# Reading an antibody interface on a PadR family regulator

The target is a PadR family transcriptional regulator from Actinomycetes, possibly just one domain of it. The site combines a helical face bearing a tyrosine and two arginines, strands presenting a tryptophan and a lysine, and a proline-rich loop.

Target sequence: MPPQPTATQLRKGVLELAILTLLAEEESYGAELVDRLSHHPGLAAPAGTVYPLLTRLTRAKALTTRWQESPVGPPRKYYSLTREGHELRTTLTEDWRLLVDAMTTLLPDPA

Starting antibody Fv: VH: QVQLVQSGAEVKKPGASVKVSCKAFGYTFTDYDIHWVRQAPGQGLEWVGWIEPDDGDTNYAQKFQGRVTMTRDTSISTAYMELSRLRSDDTAVYYCARLDYMIDAFDIWGQGTMVTVSS VL: DIQMTQSPSSVSASVGDRVTIACRASESIRKNLNWYQQRPGKAPQLLIYAATYLLSGVPSRFSGSGSGTDFTLTINSLQPEDFATYYCQQRDPTIDTFGGGTKLEIK

Numbering is sequential along each chain. Antibody residues are marked heavy or light, and all others belong to the target. Every structure and binding outcome here is a prediction, untested by experiment.

At the start, heavy Asp33 and Glu52 form salt bridges with target Arg59, and heavy Trp50 lies against it. Heavy CDR-H3 reaches target Tyr51 and Lys77, while the light chain covers target Trp67 and the loop.

## CDR-L3, CDR-H3 and the helical face

Q: Would the light P93T candidate be expected to bind less well than the start?

A: No, comparable binding is expected, and the start stays. Light Pro93 rests on target Thr58 and Arg59, with a backbone hydrogen bond to the latter. Threonine makes no lasting contact, but a new salt bridge from heavy Glu52 to target Arg56 may compensate.

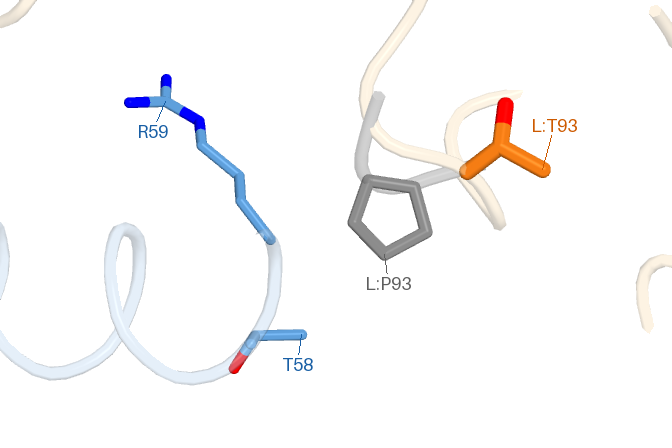
Light P93T beside target Thr58 and Arg59, with the old side chain gray, the new one orange and target residues blue. Dashes in these pictures mark polar contacts in a single prediction; the text goes by what most predictions agree on, which may be fewer bonds.

Q: Is heavy Y101L with heavy D104Y predicted to enhance affinity, reduce it or be neutral?

A: A large reduction is predicted, so neither is kept. Heavy Tyr101 covers target Tyr51, Pro52 and Thr55, and heavy Asp104 pairs with target Lys77. The candidate cannot be placed reliably. Losing the charge pair is a plausible cause, though the two substitutions are not separated.

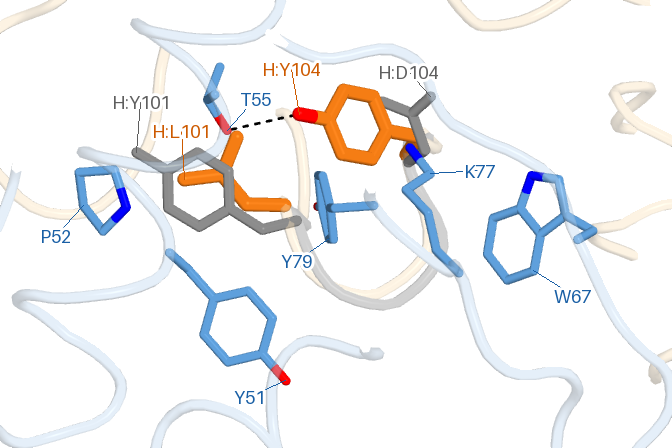
Heavy Y101L and D104Y with target Tyr51, Pro52, Thr55 and Lys77.

Q: Could you check whether heavy D55N with light T94N is predicted to give the target a stronger partner?

A: Yes, a stronger partner is predicted, and both carry forward. Heavy position 55 only grazes target Arg56 either way. Light Asn94 keeps threonine's packing against target Arg59 and adds a hydrogen bond to its backbone.

Elsewhere, heavy Glu52 and Asp54 gain salt bridges to target Arg56, heavy Asp104 meets target Trp67, and light Arg91 no longer sits near the like charge of target Arg59. Any of these may contribute.

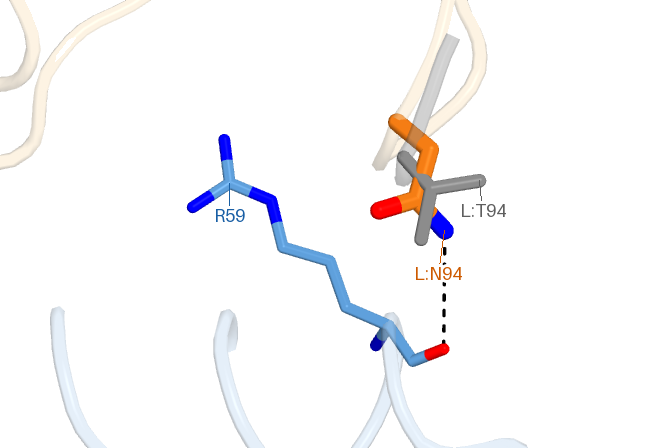
Light T94N beside target Arg59.

## Around target Trp67 and Tyr51

Q: If heavy I103M and light N32D were the only differences from the best design so far, would predicted binding stay the same?

A: No, it is predicted to increase, and both are kept. Heavy position 103 still skims target Trp67, and light position 32 still hydrogen-bonds to it. Aspartate may accept that bond more strongly than asparagine, but neither substitution can be credited alone.

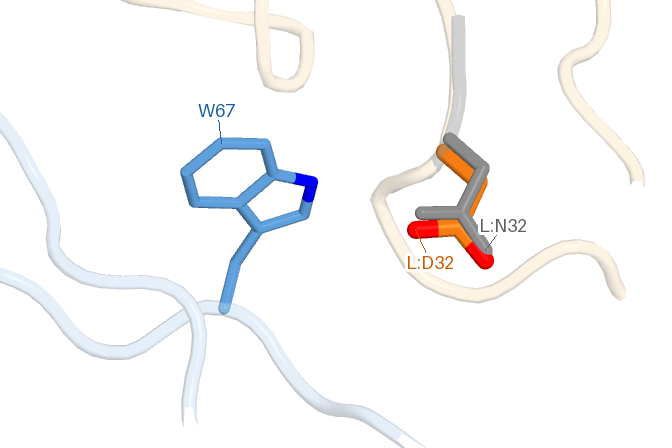
Light N32D beside target Trp67.

Q: How should heavy Y101W with heavy M103W rank against the best design so far?

A: About level in predicted binding, so neither is adopted. Heavy Tyr101 now leans only on target Tyr51, and tryptophan adds target Ala47. Heavy Trp103, like methionine, hardly reaches target Trp67. Extra bulk seems to buy little.

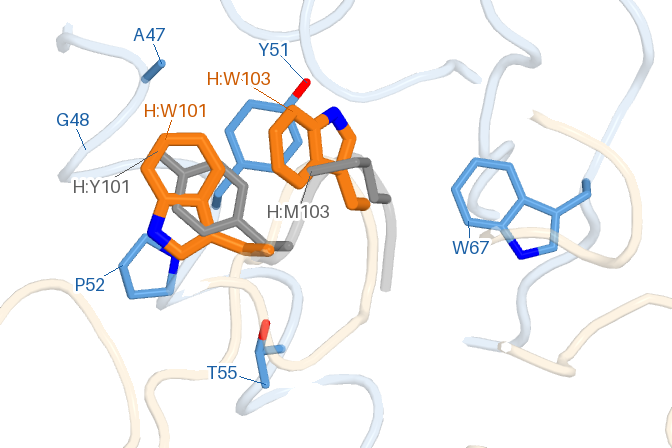
Heavy Y101W and M103W with target Ala47, Tyr51 and Trp67.

## Target Lys77 and the proline-rich loop

Q: Is heavy D104L with light Y53M expected to bind the target less well than the best design so far?

A: Yes, it is predicted to bind far less well, and the pair is dropped. Leucine cannot reproduce the salt bridge from heavy Asp104 to target Lys77. Methionine replaces the light Tyr53 ring that lies along target Gly73, Pro74 and Pro75. With no dependable model of this complex, either loss could be responsible.

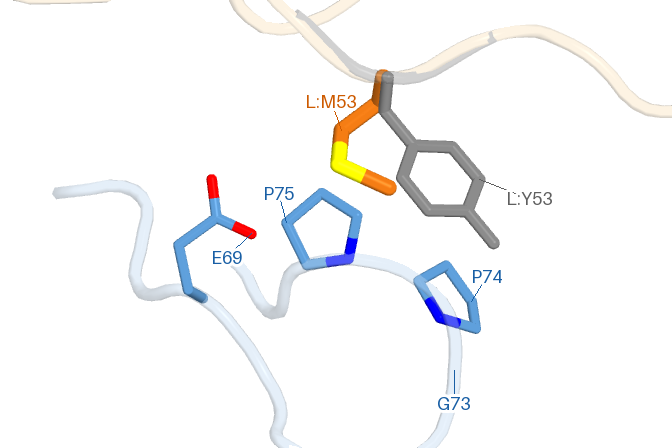
Light Y53M, overlaid on the earlier design's pose, with target Glu69, Gly73, Pro74 and Pro75.

Q: How would you classify the predicted effect of light Y53I with light P93E: affinity-enhancing, affinity-reducing or neutral?

A: It is predicted to be strongly affinity-reducing, so both are set aside. The candidate replaces light Tyr53 on the target loop and light Pro93 on target Thr58 and Arg59, and its own contacts are uncertain. Since threonine can replace that proline, suspicion falls on the missing ring, although glutamate may also fit poorly.

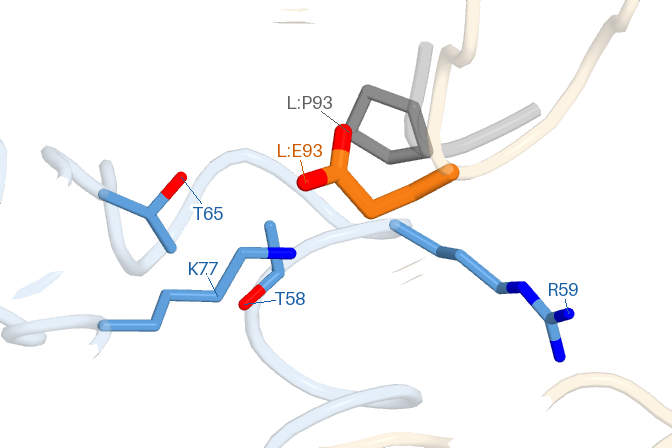
Light P93E with target Thr58, Arg59, Thr65 and Lys77.

## Heavy position 101 and the helix

Q: Is heavy Y101G with light R30D predicted to give the target a stronger partner?

A: No, a roughly equivalent one is predicted, and neither is retained. Glycine reduces the packing on target Tyr51 to a glancing contact with it and target Tyr79. At light position 30, the hydrogen bond moves from the backbone of target Thr65 to that of Trp67. The heavy Tyr101 ring looks dispensable, unless the second substitution offsets its loss.

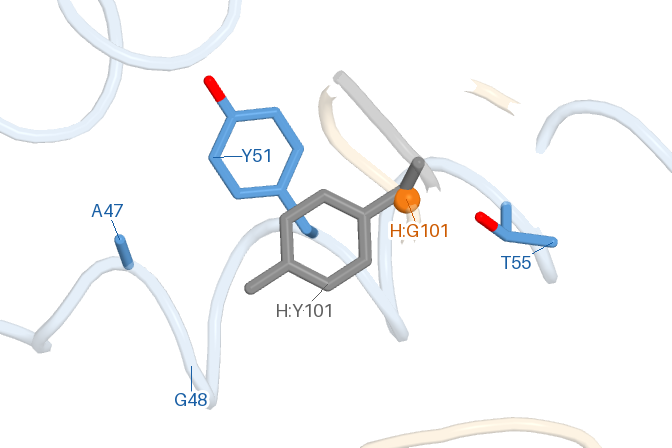
Heavy Y101G with target Ala47, Gly48, Tyr51 and Thr55.

Q: If heavy N55D and heavy Y101G were the only changes, would modelled binding remain the same?

A: Yes, predicted binding is about the same, and the best design so far stands. Glycine again gives up the packing on target Tyr51. Heavy Asp55 forms a salt bridge with target Arg56, which asparagine only brushes, but heavy Glu52 loses its own. One acid apparently stands in for another.

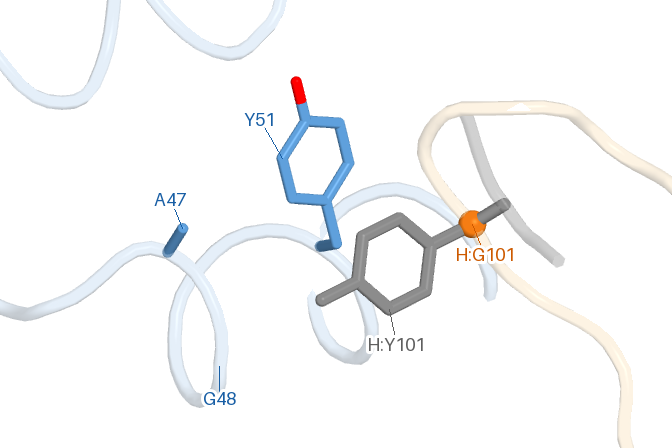
Heavy Y101G with target Ala47, Gly48 and Tyr51.

## The light-chain loops

Q: Where should light D32A with light Y53H rank against the best design so far?

A: Far below it in predicted binding, so neither is kept. Alanine loses the hydrogen bond to target Trp67. Histidine still meets target Pro74 and Pro75 but lacks tyrosine's contact with Gly73. Either loss may matter, and new packing of heavy Tyr101 against target Thr55 evidently falls short of compensating.

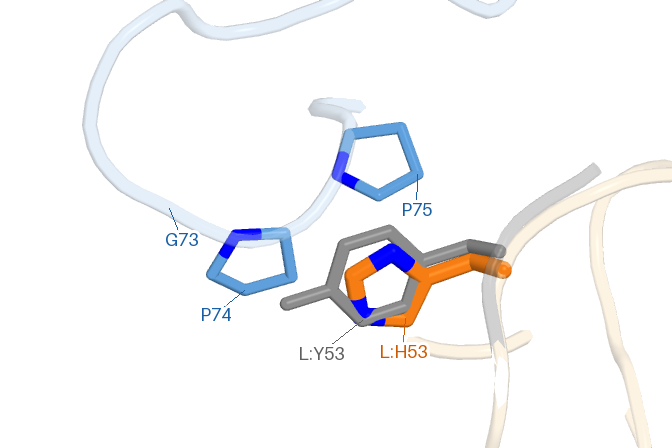
Light Y53H with target Gly73, Pro74 and Pro75.

Q: Would light R91F be expected to weaken binding?

A: No, similar binding is expected, and arginine stays. Neither side chain holds a contact with the target. Heavy Tyr101 gains a backbone hydrogen bond to target Lys77 while light Pro93 loses its packing on target Arg59, perhaps an even trade.

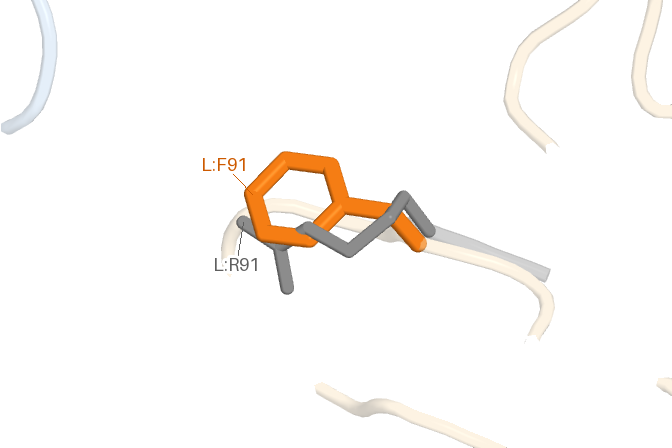
Light R91F, with no target residue near enough to draw.

## In and around the contact surface

Q: Is heavy L99D predicted to be affinity-enhancing, affinity-reducing or neutral?

A: It is predicted to be affinity-enhancing, and it carries forward. Neither leucine nor aspartate touches the target consistently, so the contacts do not explain the gain. An acid might suit this basic site from a distance or alter the shape of CDR-H3.

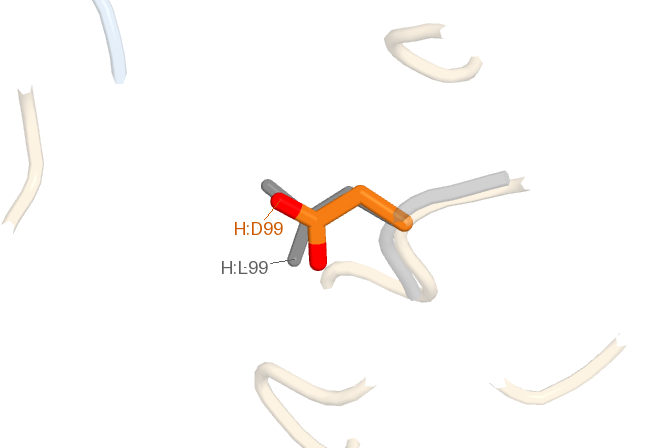
Heavy L99D, with no target residue near enough to draw.

Q: Can you check whether heavy N55W with light K31L is expected to make a stronger partner?

A: It makes a comparable one, as modelled, and is not adopted. Light Leu31 lies against target Trp67 as lysine does. Heavy Trp55 makes fuller contact with target Arg56 than asparagine, and heavy Asp57 gains a salt bridge there. However, heavy Glu52 loses its bridges to target Arg56 and Arg59, and heavy Asp54 its bridge to Arg56. These changes may cancel.

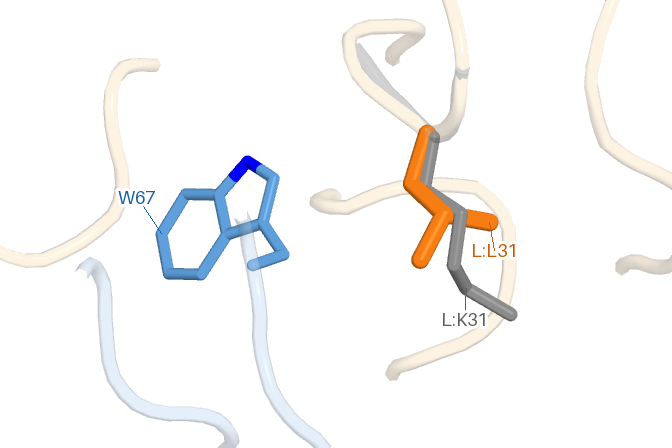
Light K31L beside target Trp67.

Q: With light D96T as the only difference, would computed binding stay the same?

A: Yes, little change is predicted, and aspartate remains. Neither residue engages the target steadily. Heavy Tyr101 gains a backbone hydrogen bond to target Lys77, possibly balancing lost contacts from heavy Asp54 to target Arg56 and from light Lys31 to target Trp67.

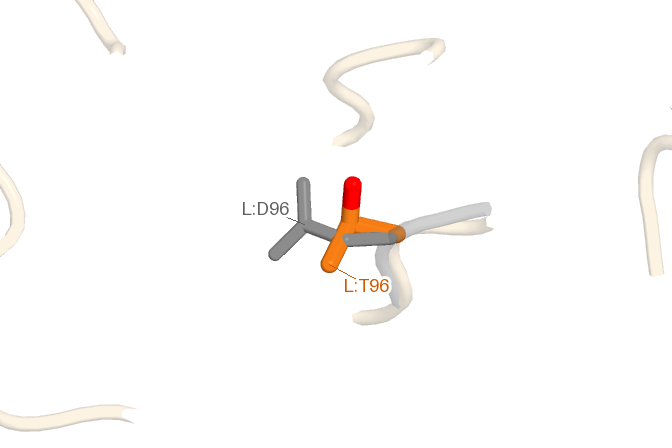
Light D96T, with no target residue near enough to draw.

Q: How should light R91F rank now that the best design so far contains heavy Asp99?

A: About level again in predicted binding, so it is left out. Light position 91 still lacks a stable contact. As before, heavy Tyr101 gains the backbone bond to target Lys77, and light Pro93 stops packing against target Arg59.

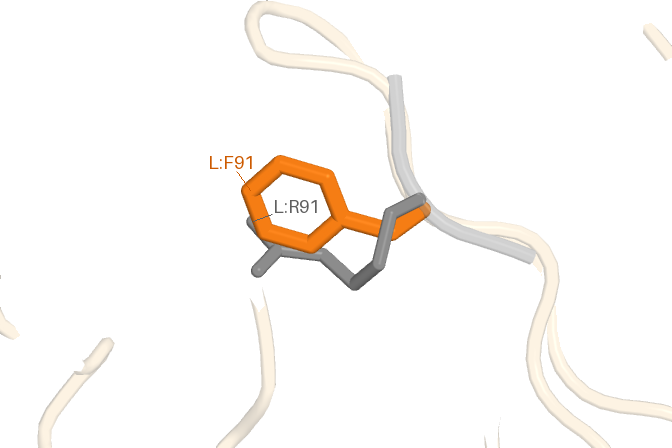
Light R91F, with no target residue close enough to show.

## What this target wants

The best design overall carries heavy D55N, L99D and I103M with light N32D and T94N. Its modelled interface is confident, and its predicted binding is far better than the start's.

Final sequence: VH: QVQLVQSGAEVKKPGASVKVSCKAFGYTFTDYDIHWVRQAPGQGLEWVGWIEPDNGDTNYAQKFQGRVTMTRDTSISTAYMELSRLRSDDTAVYYCARDDYMMDAFDIWGQGTMVTVSS VL: DIQMTQSPSSVSASVGDRVTIACRASESIRKDLNWYQQRPGKAPQLLIYAATYLLSGVPSRFSGSGSGTDFTLTINSLQPEDFATYYCQQRDPNIDTFGGGTKLEIK

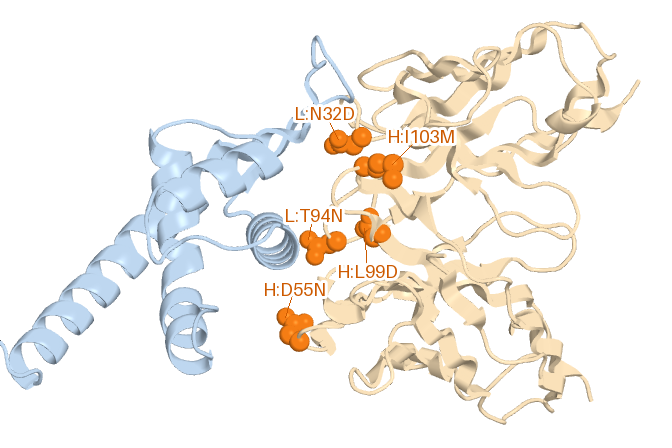
The final complex, with the target pale blue, the antibody pale orange and side chains that differ from the start as orange spheres.

The predictions favor acids facing the target's basic residues: heavy Asp33, Glu52 and Asp54 around target Arg56 and Arg59, and heavy Asp104 at target Lys77. Heavy Trp50 and light Pro93 and Asn94 add packing on target Arg59, while heavy Met102 meets target Tyr51. Heavy Asp99 is the only gain traced to a single substitution, despite having no steady contact.

On the strands and loop, the favored design offers target Trp67 a hydrogen-bond acceptor, light Asp32, and packing from light Tyr49 and Ala50. Light Tyr53 lays a broad aromatic ring over the target prolines.

The predictions argue against replacing heavy Asp104 or light Tyr53. Every candidate that does so fares far worse, though always alongside a second substitution. Heavy positions 55 and 101 and light positions 91 and 96 appear more forgiving, and the candidates that add large aromatic side chains bring no predicted advantage.